Recognition of a Heme Oxygenase by a Helical Minibinder

A tryptophan, set between two arginines in a helix, is the landmark of this site on the biliverdin-producing heme oxygenase of Nonlabens. The partner is a minibinder of 66 residues. Every structure and outcome described here comes from computation, and none from a binding experiment.

Target sequence: MSILNRLREETRPAHIDLEQVSGAHRIMDHSITLSQYKKLLQANYHAYAKAESHLSSSQNNSIAAWILADLQAIDPTFTPRSYKPQSATIENQLGIKYVIEGSLLGGAMIAQHIKQCEHLAHLPDQQFYAAGTPQRAMRWRQFMKEMKAVDFSKEQQDKIVNQANETFNWFAQEFNKSR

Starting binder sequence: KKLTFEEAYRLAKEASKHLPEEERDIAYYIAFLFVDSSLEELLEYTKKYFPDLYEPFKRAVERLSR

Backbone model:
Amino acid sequence: MSILNRLREETRPAHIDLEQVSGAHRIMDHSITLSQYKKLLQANYHAYAKAESHLSSSQNNSIAAWILADLQAIDPTFTPRSYKPQSATIENQLGIKYVIEGSLLGGAMIAQHIKQCEHLAHLPDQQFYAAGTPQRAMRWRQFMKEMKAVDFSKEQQDKIVNQANETFNWFAQEFNKSR
Amino acid sequence: KKLTFEEAYRLAKEASKHLPEEERDIAYYIAFLFVDSSLEELLEYTKKYFPDLYEPFKRAVERLSR
């Protein structure tokens, strides 16, 4: 079984659990208030910043940086939490990337519905949910190709999957704090 | 003329039918991006940014309109 099939199947419960606590349903039904949207962005900021602190390579267009820009446009007083860079194994980094790069791709429907949210109508273009730019889909395509190019051992695959599930849990923890 | 969510889903499923695993998610991304938009805009976007997926989508449009 490929690592990609394992990731998709074995992280499904954690992904479902995250969706239940994310509050994104308020975007999907167009009811979200500006205060709720700010809290949703704050939770996302902290989750992505924590996840990205484990990645050893410099990432142009950091997802946390995009969210920070959106937050500061809404609330100039927002002070981001600092996250100390971490050393992580390559397998742990791949598990993290699966979650954060995949989450950008899965946000296309959310971005579509933001345009219909009355309470967000006067906000500037959002960088976090800018689903219309091809860059995000191209990052996911590249990541998937890299994952398919390597013949991972079972132990490596187990580490990648375990870290992906833990990363979903980091996101759920941040959303539960902001409820 | 607006693409519904259900139509976008069927279009992506048909367009990705013979694609490698790594391209399937991209097909769904493109289709869902154009929910409440037109097929013409979907095809123009695909041709511009994902030209290798243009013919799969064009063929899928033809098959689902029969």

Each variant is made from, and compared with, the best binder so far, called the working design. Substitutions are always in the binder.

1. The first variant has threonine in place of Tyr9, which makes no stable contact, and glutamate in place of Tyr29. The Tyr29 ring lies against target Leu105, Ala108 and Ala137, and the residue hydrogen-bonds to the backbone of Ala131 and Thr133. The pair is predicted to impair binding severely. The binder shifts, Glu29 pairs with target Arg8 and rests on Trp140, and binder Glu21 and Glu22 lose their salt bridges. The cost may lie in this rearrangement, but neither substitution can be blamed alone.

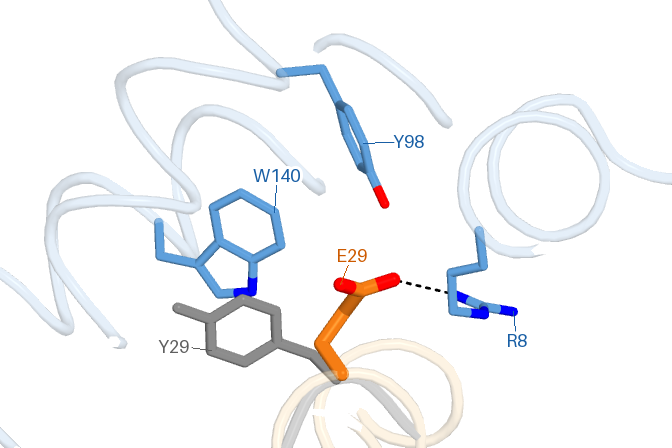
Glutamate in place of Tyr29 near target Arg8 and Trp140, with the old binder laid onto the new pose, the old side chain gray, the new one orange and target residues blue. In every panel, a dashed line is a polar contact in that particular model; the description keeps to bonds found in a majority of the models.

2. Glutamate in place of Asp36 lengthens a loop residue that only grazes target Gln112. Predicted binding is essentially unchanged, and the substitution is not kept. Glu36 finds no lasting partner, and although hydrogen bonds appear elsewhere, the position seems peripheral.

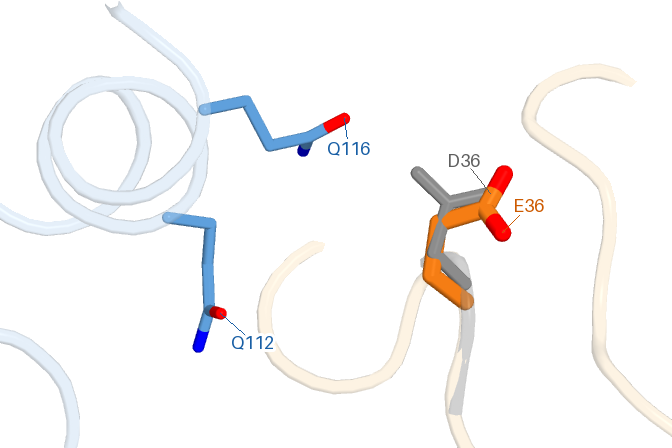
Glutamate in place of Asp36, with target Gln112 and Gln116.

3. This variant puts phenylalanine in place of Ile26 and leucine in place of Phe50. Both original residues lie against target Ala137 and Arg141, and Phe50 also reaches Met138. It is a far poorer predicted binder, with no reliable placement on the target. Both substitutions preserve nonpolar character, which suggests that shape matters at one or both positions.

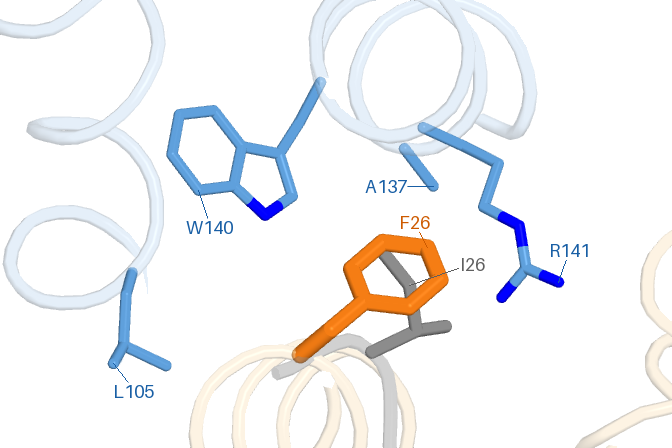
Phenylalanine in place of Ile26, with target Leu105, Ala137, Trp140 and Arg141.

4. Aspartate in place of Tyr29, by itself, replaces the ring that covers target Leu105, Ala108 and Ala137. The substitution is predicted to impair binding. The binder docks differently, with Asp29 forming a salt bridge to target Arg8 and a hydrogen bond to Trp140. These apparently do not repay the packing and backbone bonds that tyrosine supplies.

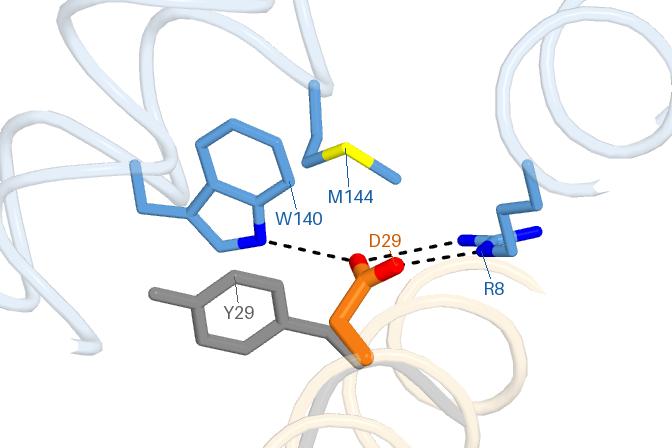
Aspartate in place of Tyr29 near target Arg8, Trp140 and Met144, with the old binder laid onto the new pose.

5. Glutamine in place of Glu23 removes the charge from a residue that forms a salt bridge with target Arg141. The result is a much poorer predicted binder, for which no dependable pose emerges. Because the two side chains are nearly the same size, the charge is probably what counts.

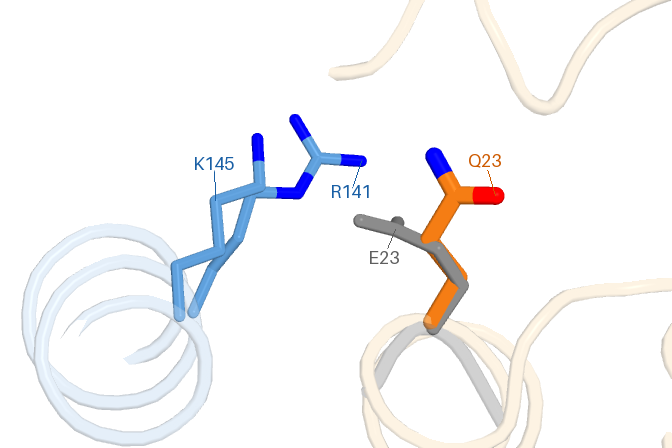
Glutamine in place of Glu23 near target Arg141 and Lys145, with the variant laid onto the earlier pose.

6. Lysine in place of Glu21 comes with glutamate in place of Asp52. Glu21 touches target Leu4 and pairs with Arg8, while Asp52 pairs with Arg141. Together they are predicted to impair binding greatly, leaving the pose uncertain. Lysine would face a like charge at Arg8, though the longer acid at position 52 may also fit badly.

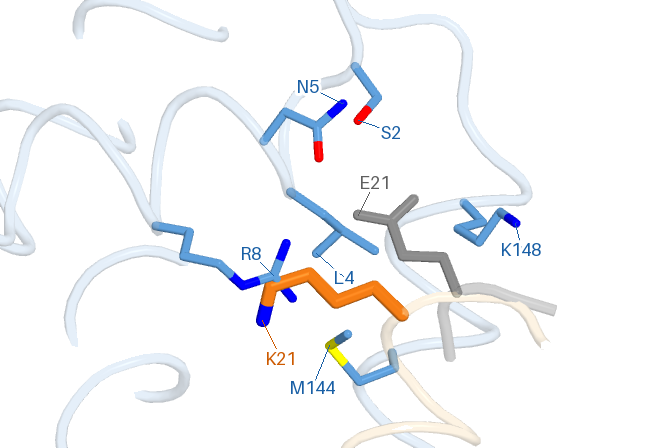
Lysine in place of Glu21 near target Leu4, Asn5 and Arg8, with the variant laid onto the earlier pose.

7. Lysine in place of Glu21 is next combined with serine in place of Asp52, altering the same partners of target Arg8 and Arg141. This too is a far poorer predicted binder without a credible pose. The shared charge reversal is a plausible cause, but both variants also give up Asp52.

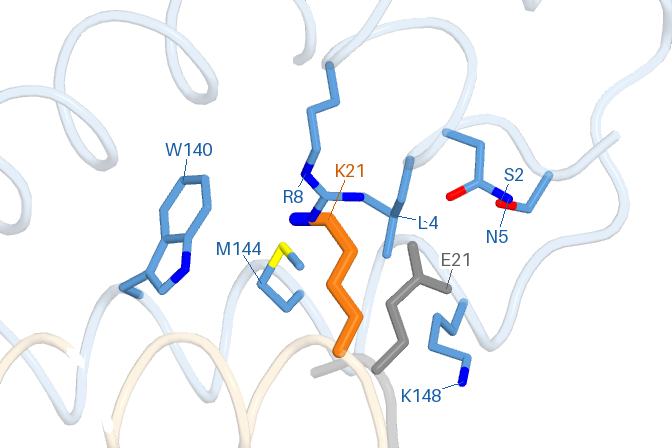
Lysine in place of Glu21 near target Leu4, Arg8 and Trp140, with the variant laid onto the earlier pose.

8. Phenylalanine in place of Tyr29 removes the hydroxyl from a residue bonded to the target backbone, and glutamate in place of Phe50 charges a position lying on target Ala137, Met138 and Arg141. The combination is predicted to impair binding sharply, and no trustworthy complex results. Lost hydrogen bonding, a carboxylate on nonpolar surface, or both could be responsible.

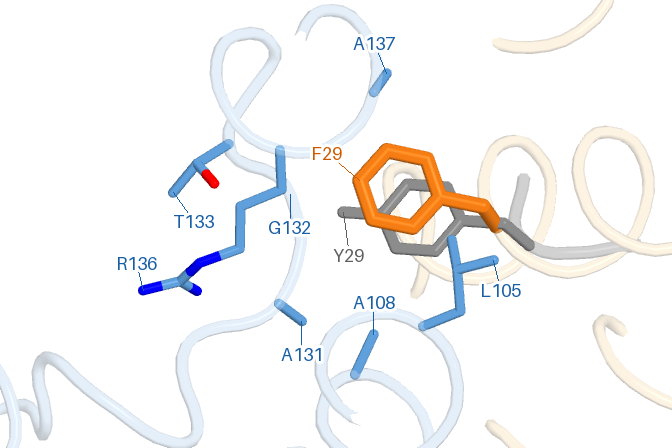
Phenylalanine in place of Tyr29, with target Leu105, Ala108, Ala131, Thr133 and Ala137.

9. Here leucine stands in place of Glu21 and tyrosine in place of Asp25. Both acids pair with target Arg8, and Asp25 also hydrogen-bonds to Trp140. The variant is a poorer predicted binder. Leu21 rests on Arg8 and Tyr25 on Trp140, but this packing seems not to compensate for removing both charges from beside the arginine.

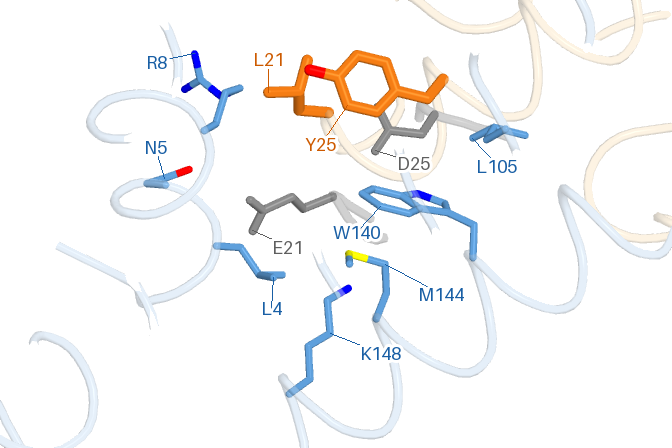
Leucine in place of Glu21 and tyrosine in place of Asp25, with target Leu4, Arg8, Leu105 and Trp140.

10. Isoleucine in place of Phe5, which contacts target Met109, accompanies glycine in place of Asp25, the partner of target Arg8 and Trp140. The pair is predicted to improve binding, and the variant becomes the working design. Ile5 lies against target Gln112, and Gly25 just brushes Leu105. Binder Tyr9 now reaches Met109, the backbone of Glu22 bonds to Trp140, and Glu21 keeps its salt bridge to Arg8. Smaller side chains may allow a closer fit, though their separate shares are unknown.

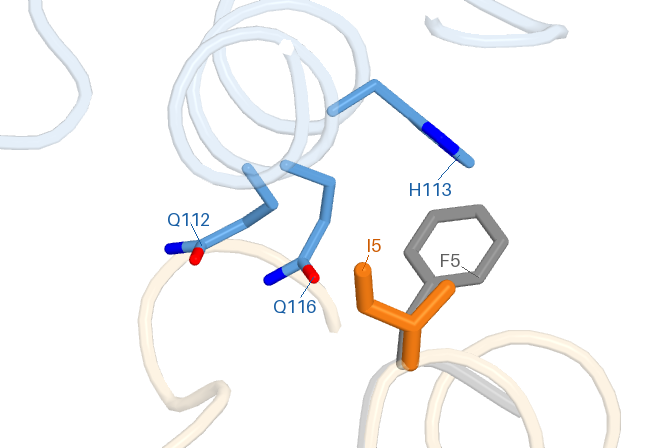
Isoleucine in place of Phe5 near target Gln112, His113 and Gln116, with the old binder laid onto the new pose.

11. The next variant has isoleucine in place of Phe50, which now covers target Ala137 and Met138, and tyrosine in place of Asp52, a partner of Arg141. It is a much poorer predicted binder. Ile50 scarcely reaches Ala137, Tyr52 leans on Arg141 without a salt bridge, and binder Ile26 loses Ala137. The grip on this target helix appears to loosen.

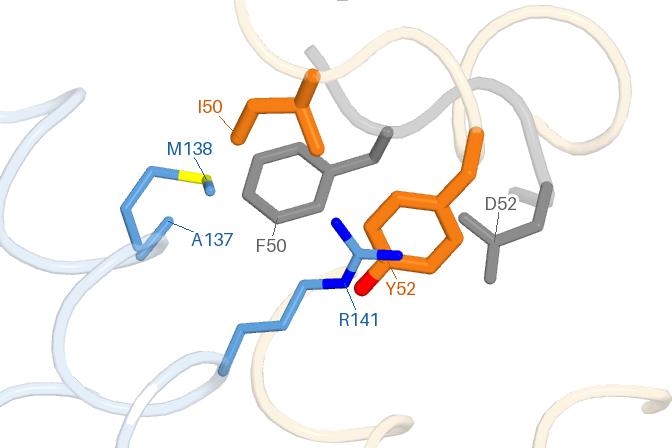
Isoleucine in place of Phe50 and tyrosine in place of Asp52, with target Ala137, Met138 and Arg141.

12. Leucine in place of Glu21 and asparagine in place of Asp52 neutralize residues paired with target Arg8 and Arg141, respectively. These substitutions are predicted to impair binding severely. In a different pose, Leu21 meets the target's Asp29 and Asn52 has no stable contact. The salt bridges may help to set the binder's orientation.

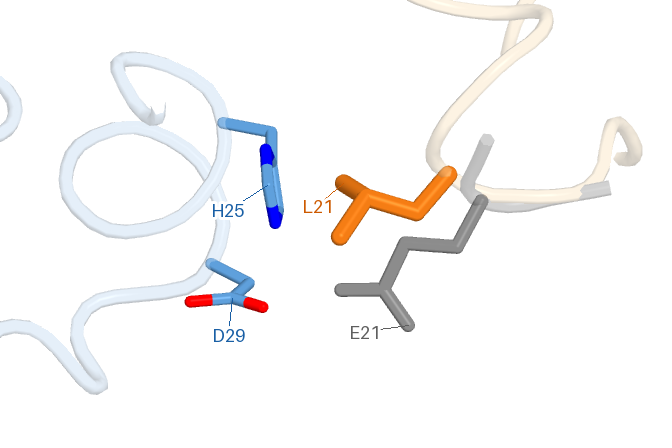
Leucine in place of Glu21 near target His25 and Asp29, with the old binder laid onto the new pose.

13. Alanine in place of Glu21, the partner of target Arg8, is combined with isoleucine in place of Phe50, which lies on target Ala137 and Met138. The outcome is a far poorer predicted binder. Ala21 hardly touches Arg8, and Ile50 contacts Ala137 and Arg141 but not Met138. Binder Glu23 trades Arg141 for Lys148, and Glu22 loses its backbone bond to Trp140, so the disturbance seems to spread beyond the substituted positions.

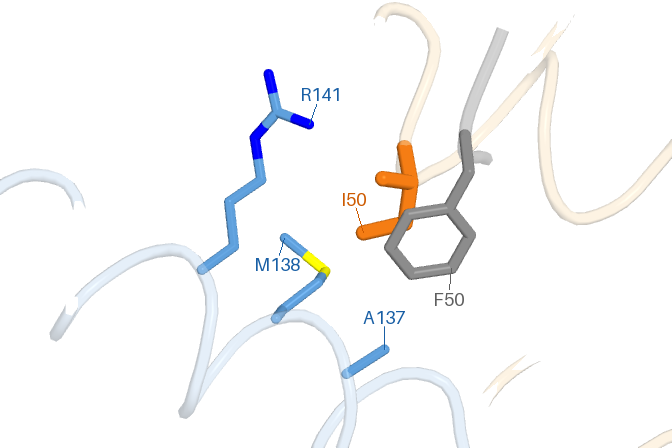
Isoleucine in place of Phe50, with target Ala137, Met138 and Arg141.

14. Valine in place of Ala15, which has no stable target contact, comes with glutamate in place of Tyr29. The tyrosine now touches target Leu105, Ala108, Arg136 and Ala137 and bonds to the backbone of Thr133. The variant is predicted to improve binding and becomes the working design. Glu29 hydrogen-bonds to the backbone of target Gly106, Gly107 and Ala108, pairs with Arg136, and still packs on Ala108 and Ala137. Backbone NH groups at the start of a helix suit a carboxylate well. The same glutamate goes to Arg8 in variant 1, which has Phe5, Thr9, Ala15 and Asp25, so its value probably depends on its surroundings. Val15 stays off the target, but an indirect contribution is possible.

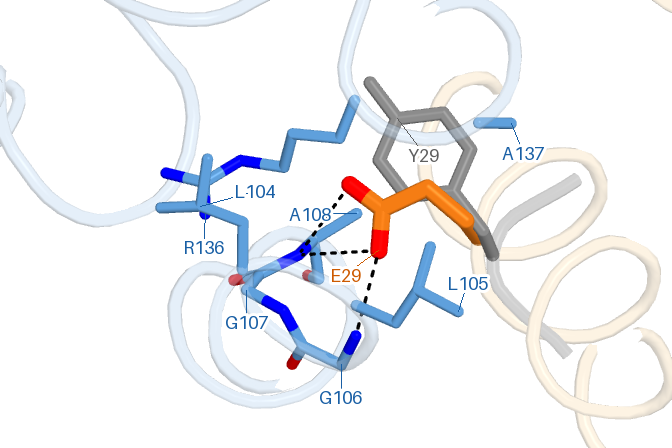
Glutamate in place of Tyr29, with target Gly106, Gly107, Ala108, Arg136 and Ala137.

15. Glycine in place of Phe32 removes a ring that rests on target Ala108, Met109 and Gln112. This substitution is predicted to improve binding and is kept. The Gly32 backbone hydrogen-bonds to Gln112, while binder Ile5, Ala8 and Leu33 gain contact with target His113, Met109 and Ala108, respectively. Despite its own contacts, the ring may hold the neighboring surfaces apart.

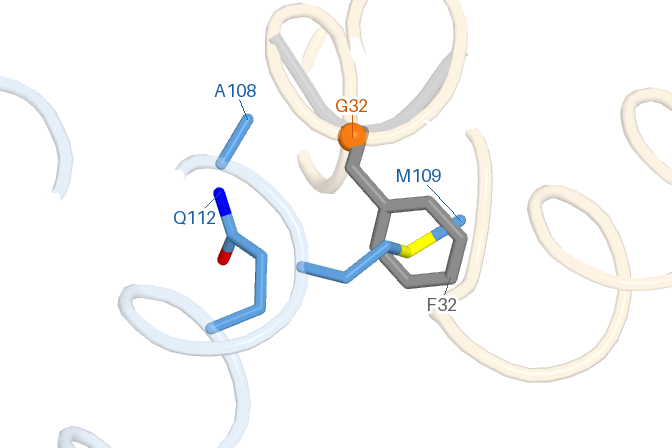
Glycine in place of Phe32, with target Ala108, Met109 and Gln112.

Variant 15 is the best design overall, carrying Ile5, Val15, Gly25, Glu29 and Gly32. It is a far better predicted binder than the starting design, and its interface is modelled with confidence.

Final binder sequence: KKLTIEEAYRLAKEVSKHLPEEERGIAYEIAGLFVDSSLEELLEYTKKYFPDLYEPFKRAVERLSR

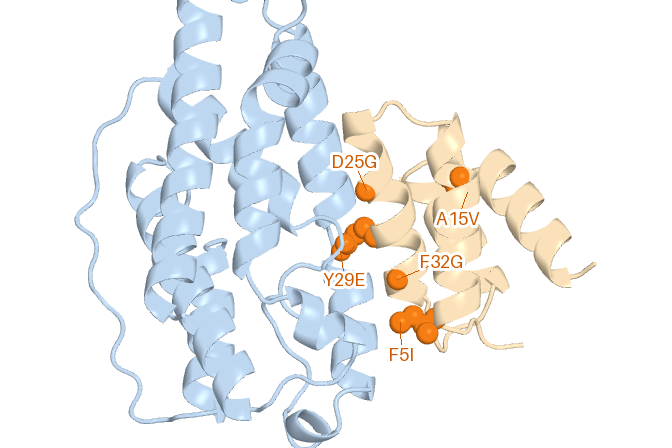
The final complex, with the target pale blue, the binder pale orange and side chains that differ from the start shown as orange spheres.

The predictions favor a binder that meets the target's arginines with acids: Glu21 and Glu22 at Arg8, Glu23 and Asp52 at Arg141, and Glu29 at Arg136 and the backbone of Gly106 to Ala108. The evidence is cleanest for Glu23, since Glu21 and Asp52 change only alongside other residues, and Glu29 is favored only in the later setting. Nonpolar packing completes the interface, with binder Ile26 and Phe50 on the target helix bearing Ala137 and Trp140, and Ile5, Ala8 and Tyr9 around target Met109 and His113. The models prefer glycine at binder position 32 and, together with Ile5, at position 25. They argue against neutralizing Glu23, removing or reversing the charge of Glu21, replacing the Phe50 ring, or keeping a bulky ring at position 32.